The target was the osmotically inducible protein OsmC from the Terrabacteria group.

Target sequence: MSIAERTTQTTWDGPLGSGEGKLSQGSSGALDGLPLTWASRTEQPGGKTSPEELAAAAHSSCFAMALALKLGENDTPPQRLDVTATVTLDAVDGVPTITTSRLKVRARVVGMGDEAFAAVVGQAAALCPISRLFAGATISVDAELDESETARSAG

Starting minibinder sequence: GKRYILEMKHPEVDGPGRLRLTLTLVRHDHGHDHGHDHRRTETADLPADASADEVARVTREMARRLQ

Structure prediction before any mutation:
Amino acid sequence: MSIAERTTQTTWDGPLGSGEGKLSQGSSGALDGLPLTWASRTEQPGGKTSPEELAAAAHSSCFAMALALKLGENDTPPQRLDVTATVTLDAVDGVPTITTSRLKVRARVVGMGDEAFAAVVGQAAALCPISRLFAGATISVDAELDESETARSAG
Amino acid sequence: GKRYILEMKHPEVDGPGRLRLTLTLVRHDHGHDHGHDHRRTETADLPADASADEVARVTREMARRLQ
């Protein structure tokens, strides 16, 4: 028995370079209707999405959840997490390859010092299932506590 | 202030079974200089199947050494 299963469909019409795609029939419907083209993937987004943007959305949301879980287990639940993911598609020996996902985190957490926060970030990074999908890629997490929260905990 | 940047390199499918952690301490010196960040780095290799608890322990140790 799995923890969860989720489905979506992409419909693609036409050739790669001039055709267009659309997400549809998702389990929640929340992504349905999002458009994709080769140009939105490789040139400019132009109000459309791409496999790399969808991967970044998956990574940022998964990491936020993993971090919230581990902060809660440490009895320092987050007041707010802002997680940004940037996924890079590059050529490696002529093969299109996702080479990095860079996470940037700003966290509002009361009562936590920098060393403890770094350890919890490490736990979250190791826990996050989407991080493990990036086989061979480099994942980085640039995570910062809000200084006002650090100052309050020091008082 | 200071912050840490953790990098993780996961093994490729069918590649070497190592997880490389790199922790960089970034300090911004607020003295009279104009925004030079000072960076120090520690690296550790763990088995590819290292648990989240082991990653956390190693990350904390690296953070302490970077002090």
């Amino acid at each position: 028995m799995s923890i969860a299963e989720r489905t979506t469909q992409t419909t693609w019409d036409g050739p790669l370079g001039s055709g267009e795609g659309k997400l549809s029939q998702g389990s929640s419907g929340a992504l349905d209707g999002l458009p994709l083209t080769w140009a939105s993937r490789t040139e400019q987004p132009g109000g459309k999405t791409s496999p790399e943007e969808l991967a970044a959305a998956a990574h940022s949301s998964c990491f936020a959840m993993a971090l919230a879980l581990k902060l809660g287990e440490n009895d320092t639940p987050p007041q707010r997490l802002d997680v940004t993911a940037t996924v890079t598609l590059d050529a490696v020996d002529g093969v299109p390859t996702i080479t990095t996902s860079r996470l940037k985190v700003r966290a509002r957490v009361v009562g936590m010092g920098d060393e403890a926060f770094a350890a919890v970030v490490g736990q979250a990074a190791a826990l996050c299932p989407i991080s493990r999908l990036f086989a061979g890629a480099t994942i980085s997490v640039d995570a910062e506590l809000d200084e006002s929260e650090t100052a309050r905990s020091a008082g | 202030g200071k912050r840490y940047i953790l990098e993780m390199k996961h093994p490729e499918v069918d590649g070497p079974g190592r997880l490389r952690l790199t922790l960089t301490l970034v300090r911004h010196d607020h003295g009279h200089d104009h925004g030079h960040d000072h960076r120090r780095t520690e690296t550790a290799d763990l088995p590819a199947d290292a648990s989240a608890d082991e990653v956390a322990r190693v990350t904390r140790e690296m953070a302490r050494r970077l002090q």

All structures were modelled, and whether a substitution strengthened, weakened or preserved binding was decided by computation rather than measurement.

For Tyr4Val, the prediction was that binding went down. Tyr4, in the binder's first strand, had rested against Asp114 and Ala118 of a target helix, whereas the variant could not be placed on the target with confidence. Valine suits a strand but has much less surface than tyrosine, and the starting interface may have been too marginal to absorb the change. The starting design remained the parent sequence.

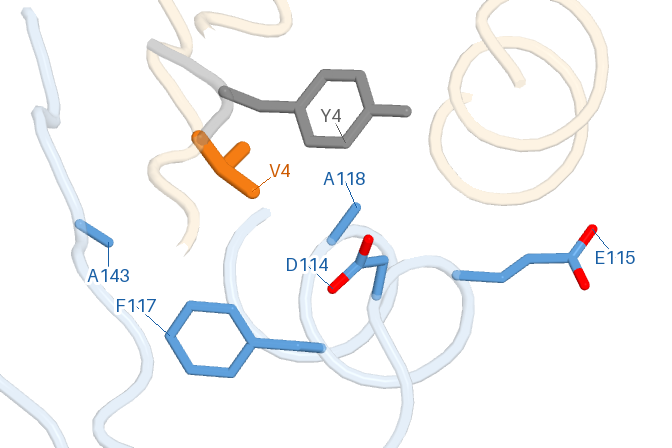
Tyr4Val beside target Asp114, Phe117, Ala118 and Ala143, with the old side chain in gray, the new one in orange and target residues in blue. Dashes in these pictures mark polar contacts in a single prediction; some don't hold up in repeat predictions, and the text doesn't count them.

Arg3Ala+Leu6Ile was computed to be detrimental. In the binder's first strand, Arg3 had formed a salt bridge with target Asp142 and touched Glu144, while Leu6 had hydrogen-bonded, backbone to backbone, with target Val141. No reliable binding mode emerged. Removing a positive charge opposite acidic residues was a plausible cause, although neither substitution was tested alone.

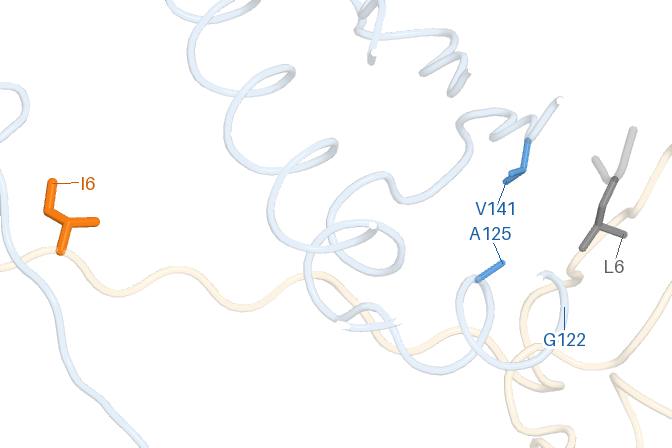
Leu6Ile near target Gly122, Ala125 and Val141, with the variant laid onto the earlier design's pose.

Arg60Asp+Arg64Leu had essentially no predicted effect on binding. Arg60, in the binder's helix, had leaned on target Ala119, and Arg64 had grazed target Glu115. Afterwards Asp60 only brushed those two residues, and Leu64 had no lasting contact. Tolerance of so large a shift in charge suggested that both positions were peripheral. The parent sequence was kept.

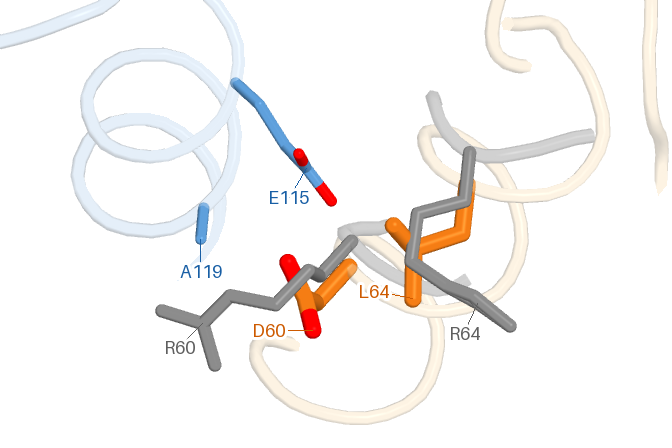
Arg60Asp and Arg64Leu opposite target Glu115 and Ala119.

The predicted effect of Lys2His+Ile5Ser was negative. Binder Lys2 had lain against target Asp114 and binder Ile5 against target Asp142, but the variant's placement was uncertain. Histidine is shorter than lysine and mostly uncharged, while serine offers less surface and strand propensity than isoleucine. Either could have loosened the first strand.

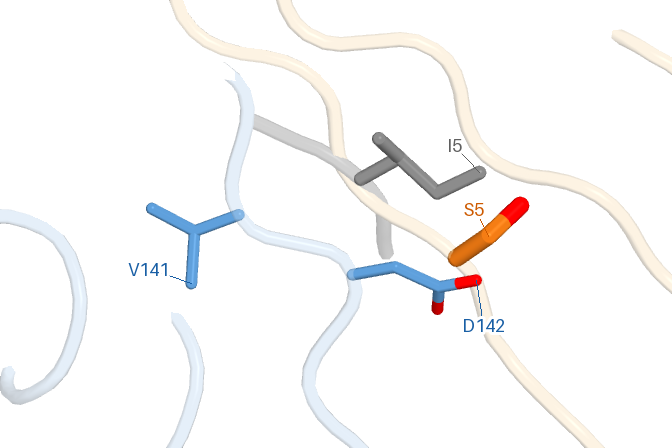
Ile5Ser near target Val141 and Asp142, with the variant laid onto the earlier design's pose.

With Asp53Thr+Ala56Val, modelled binding fell. In the binder's helix, Asp53 had hydrogen-bonded to target Gln123, and Ala56 had sat against target Ala119 and Gln123. The variant yielded no trustworthy complex. Both new residues branch at the beta carbon, which helices tolerate poorly, so the cost may have been partly conformational.

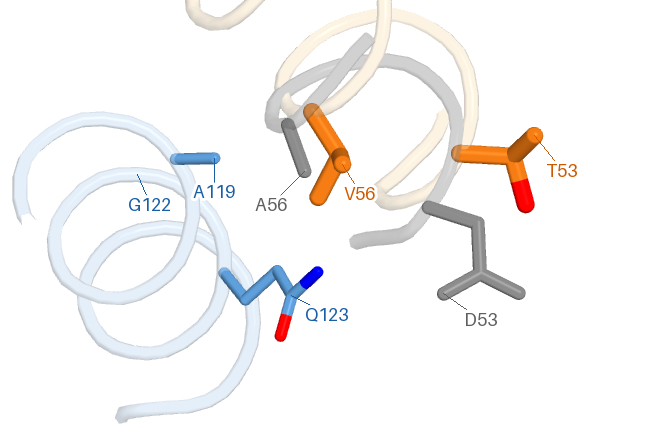
Ala56Val and Asp53Thr facing target Ala119, Gly122 and Gln123.

Leu6Val+Val55Gln+Ala56Met received a detrimental computed verdict. Binder Leu6 had paired with target Val141, while Val55 had met target Gly122 and Ala126, and Ala56 target Ala119 and Gln123. The design shortened a strand side chain and lengthened two on the helix. With no dependable arrangement to inspect, the loss in this background could not be traced to any one of them.

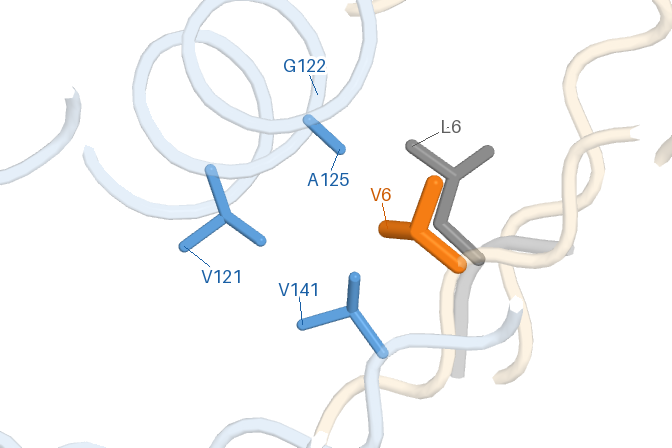
Leu6Val among target Val121, Gly122, Ala125 and Val141.

Val55Phe+Ala56Glu was predicted to be unfavorable. The small binder residues Val55 and Ala56 had fitted against the target helix between Ala119 and Ala126, and the variant found no convincing position. An aromatic ring and a carboxylate introduced together may have been hard to accommodate on that largely nonpolar surface.

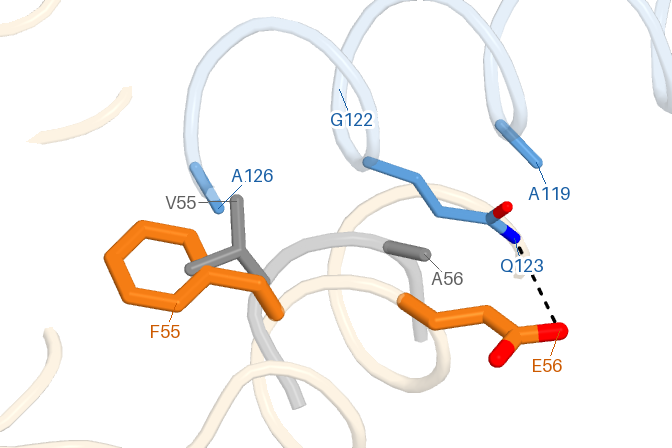
Val55Phe and Ala56Glu opposite target Ala119, Gly122, Gln123 and Ala126.

The modelled effect of Lys2Arg+Tyr4Val+Leu6Val was negative. These first-strand residues had engaged target Asp114, Ala118 and Val141, and the variant's position was again unresolved. Arginine preserved the charge, while both valines removed bulk. Since Tyr4Val alone had already been unfavorable in this parent sequence, the result said little about the other substitutions.

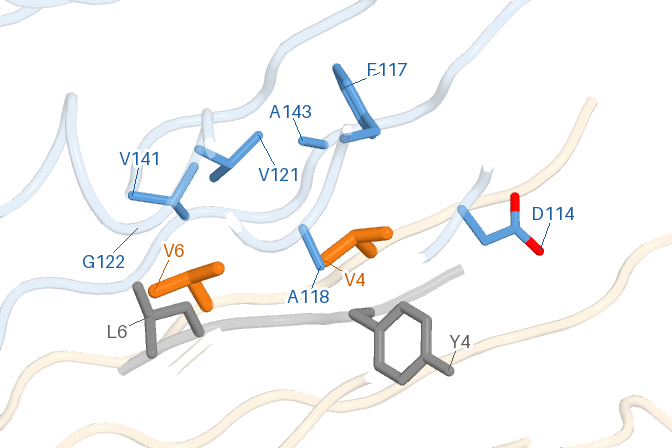
Tyr4Val and Leu6Val near target Phe117, Ala118, Val121, Val141 and Ala143.

For Thr59Phe, predicted binding stayed flat. Thr59 of the binder's helix had touched target Ala118 and Ala119, whereas Phe59 lay over Gly122, where the absence of a side chain leaves room for a ring. Binder Lys2 gained a salt bridge to target Asp114, and Leu6 and Ala52 reached target Val121 and Leu127, respectively. However, binder Arg3 lost its packing with target Asp142, Lys9 its hydrogen bond to Gly136, and Val55 its contact with Gly122. Gains and losses apparently cancelled, and the substitution was not retained.

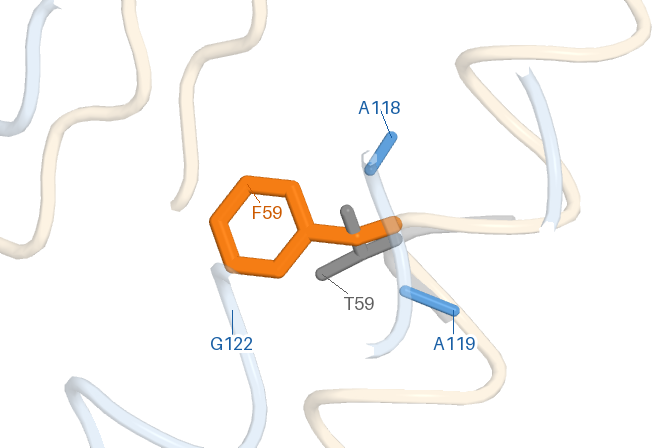
Thr59Phe against target Ala118, Ala119 and Gly122.

Ile5Ser+Asp53Ser was judged detrimental in the calculation. Binder Ile5 had contacted target Asp142 and binder Asp53 had bonded to target Gln123, but no credible complex remained. Both designs containing Ser5 had now lost ground, consistent with a need for a larger side chain there, though each carried a second substitution.

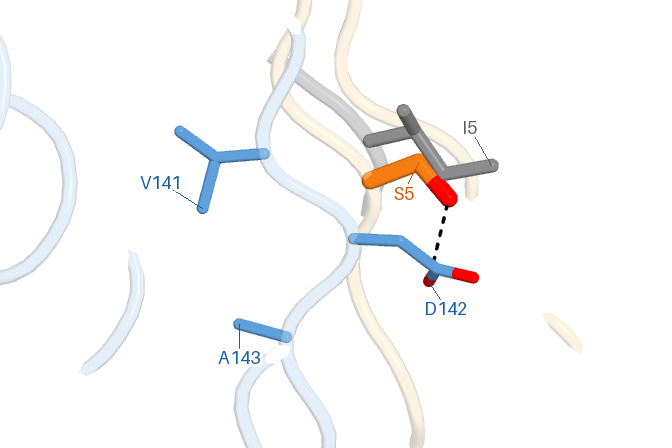
Ile5Ser beside target Val141, Asp142 and Ala143.

Leu6Lys+Glu7Ala had an unfavorable predicted effect. Binder Leu6 had paired with target Val141, and Glu7 had rested on target Ser140. The variant could not be docked reliably. Lysine can make the same backbone bonds as leucine, but its charge would probably have faced the nonpolar seam between the target's strand and helix. The contribution of Ala7 was not separable.

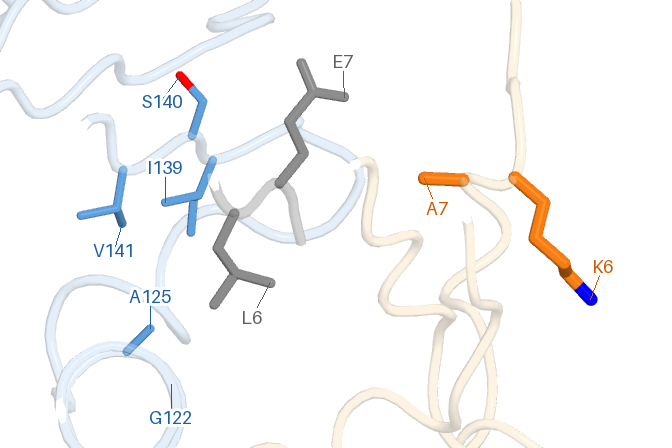
Leu6Lys and Glu7Ala near target Ala125, Ser140 and Val141, with the variant laid onto the earlier design's pose.

The effect of Pro11Val+Thr59Phe on predicted binding was positive. Phe59 again moved from target Ala118 and Ala119 to Gly122, with binder Lys2 bridging to target Asp114 and Leu6 reaching Val121. Binder Glu7 shifted from target Ser140 to Thr138, while the Arg3 packing and Lys9 hydrogen bond were lost as before.

Because Thr59Phe alone had been neutral, the difference pointed to Pro11Val, at least alongside Phe59. Contacts did not explain it: Pro11 had skimmed target Ala135 and Gly136, and Val11 made no persistent contact. Replacing proline may have relaxed the end of the binder's strand. This design became the parent sequence.

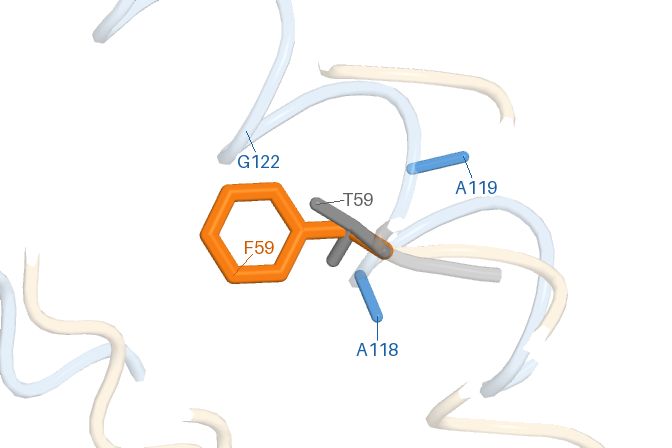
Thr59Phe over the target helix at Ala118, Ala119 and Gly122.

With Ile5Leu+Gly17Arg, computed binding went up. Leu5 kept the contact that Ile5 had made with target Asp142, and neighboring Leu6 added side-chain packing with target Val141. In a binder loop, Gly17 had been out of steady reach of the target, whereas Arg17 hydrogen-bonded to the backbone of target Ala135. Closer strand packing and the added bond could each have helped, and both substitutions were carried forward.

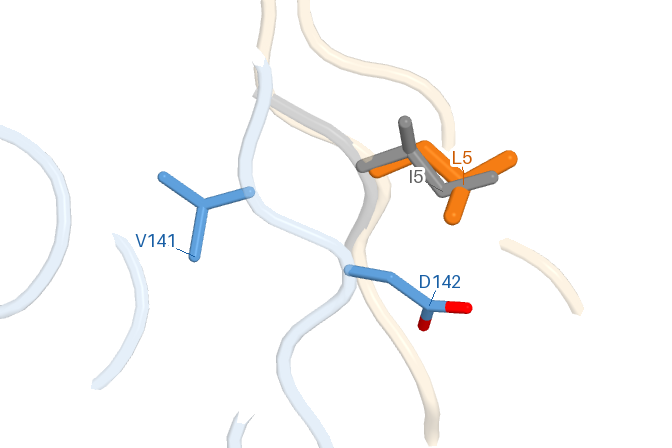
Ile5Leu next to target Val141 and Asp142.

Asp53Asn+Ala56Arg proved inconsequential in the prediction. Binder Asn53 preserved the hydrogen bond to target Gln123, showing that this bond did not need a charge. Arg56 kept the contacts of Ala56 with target Ala119 and Gln123 and added hydrogen bonds to target Asn74 and Gln123. Exposed polar bonds often gain little because they replace bonds to water, which may explain the result. The parent sequence was unchanged.

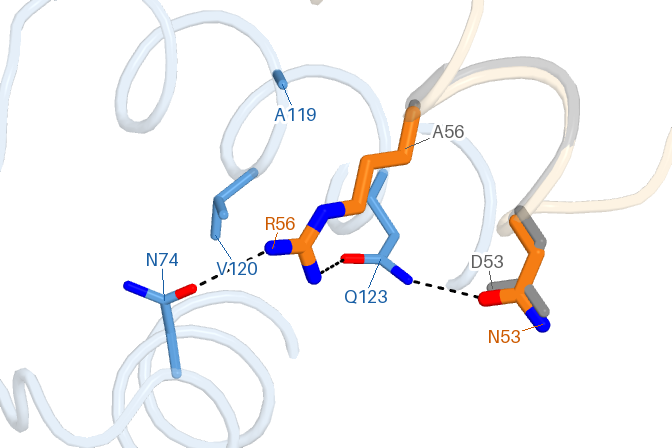
Ala56Arg and Asp53Asn near target Asn74, Ala119, Val120 and Gln123.

Leu5Lys+Ala52Leu was predicted to be strongly unfavorable. Where binder Leu5 had lain against target Asp142, Lys5 made only glancing contact with Ser140, Val141 and Asp142, despite its complementary charge. In the binder's helix, Leu52 kept the contacts of Ala52 with target Ala126 and Leu127 and added packing and a backbone hydrogen bond with Gln123. Meanwhile binder Asp53 lost its bond to target Gln123, Val55 left Ala126, and Lys2 lost its packing with Asp114. The larger Leu52 may have displaced the helix while Lys5 loosened the strand.

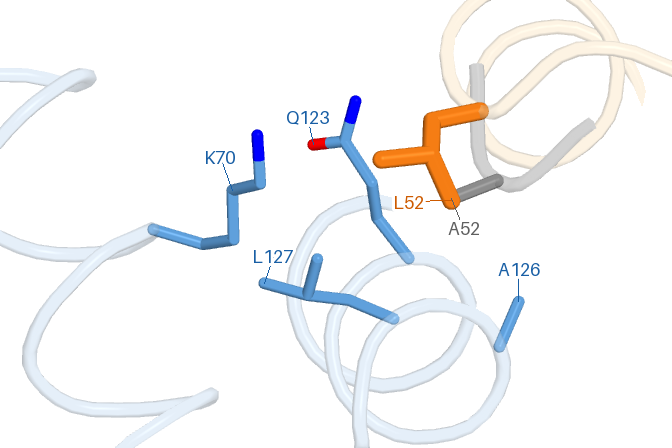
Ala52Leu among target Lys70, Gln123, Ala126 and Leu127.

Tyr4Val, made in the current parent sequence, had a positive predicted effect. Tyr4 had touched target Asp114 and Ala118, while Val4 settled against Phe117, Ala118 and Val121 and kept the backbone hydrogen bond to Ala143. Binder Lys2 gained a salt bridge to target Glu147, Leu6 reached Ala125, and Leu25 reached Asp114. Binder Met8 and Ala52 withdrew from target Ala126, and Ala52 also from Leu127.

The same substitution had been unfavorable in the starting design. The intervening changes had perhaps secured the binder well enough for a compact side chain to exploit this hydrophobic patch. Val4 was retained.

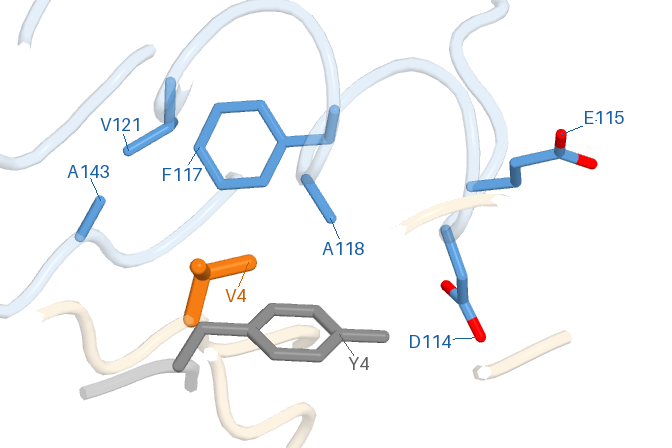
Tyr4Val with target Asp114, Phe117, Ala118, Val121 and Ala143.

For Leu6Val+Val55Gln+Ala56Met in this new background, predicted binding rose. Binder Val6 kept the backbone pairing with target Val141 and the packing with Val121 and Val141, but gave up Ala125. Gln55 touched target Ala126 as Val55 had. Met56, like Ala56, met target Gln123 and Leu127, and added a backbone hydrogen bond with Gln123. Binder Arg3, Leu23 and Phe59 gained contacts with target Glu144, Ala118 and Ala126, respectively, while Met8 lost its packing with Ile139.

These substitutions had also lowered predicted binding at the start. Here, smaller strand residues and longer helix residues may have complemented one another, although no single change could be credited. All three entered the parent sequence.

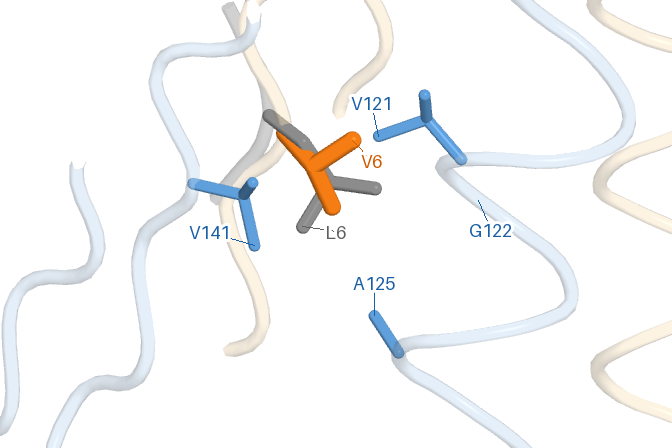
Leu6Val between target Val121, Gly122, Ala125 and Val141.

Lys2Arg+Thr22Ile was computed to be inconsequential. Binder Arg2 preserved the backbone hydrogen bond to target Leu145 and formed salt bridges with Asp114 and Glu147, in place of the packing of Lys2 with Asp114 and Leu145. Position 22, in the binder's second strand, had no stable target contact as either residue. Either basic side chain apparently served at position 2, and the parent sequence was kept.

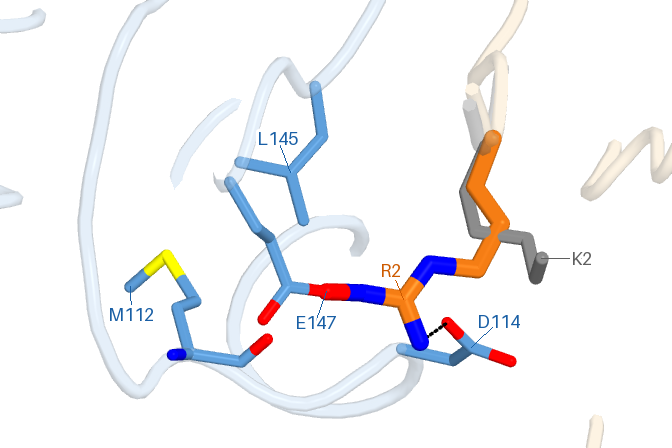
Lys2Arg near target Met112, Asp114, Leu145 and Glu147.

The best design carried Tyr4Val+Ile5Leu+Leu6Val+Pro11Val+Gly17Arg+Val55Gln+Ala56Met+Thr59Phe. Its interface was modelled with confidence, and its predicted binding was far better than that of the starting design.

Final sequence: GKRVLVEMKHVEVDGPRRLRLTLTLVRHDHGHDHGHDHRRTETADLPADASADEQMRVFREMARRLQ

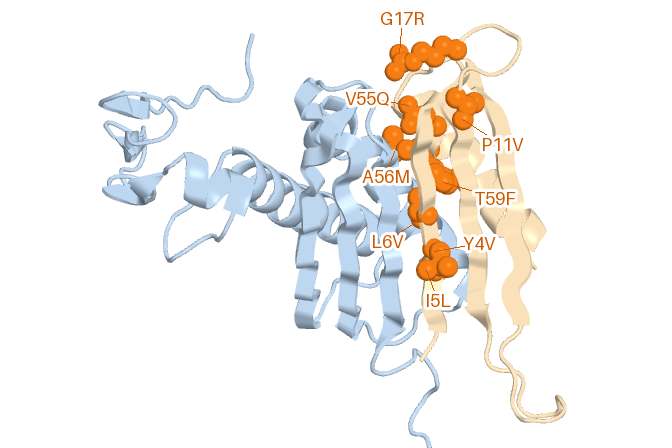
The final complex, with the target in pale blue, the binder in pale orange and the side chains that differ from the start as orange spheres.

The predictions favored a binder that extended the target's sheet and covered the adjacent helix. Binder positions 2, 4, 6 and 8 paired through their backbones with target Leu145, Ala143, Val141 and Ile139. Compact hydrophobic residues suited positions 4 and 6, around target Phe117, Val121 and Val141, with Met8 against Ala125. Leucine served at position 5, and valine was preferred to proline at 11. Basic residues matched the acidic rim: lysine or arginine at 2 and Arg27 near target Asp114, and Arg3 at target Asp142.

On the binder's helix, the favored combination placed Phe59 over target Gly122 and Ala126, Gln55 beside Ala126, and Met56 against Gln123 and Leu127, with a small residue at 52. Positions 22, 60 and 64 appeared permissive.

The predictions disfavored designs with serine or lysine at 5, lysine at 6, alanine at 3, leucine at 52, Thr53 with Val56, or Phe55 with Glu56, although each was seen only in combination. Extra polar contacts did not guarantee a gain, and the favored residues at 4, 6, 55 and 56 improved predicted binding only after other parts of the binder had changed.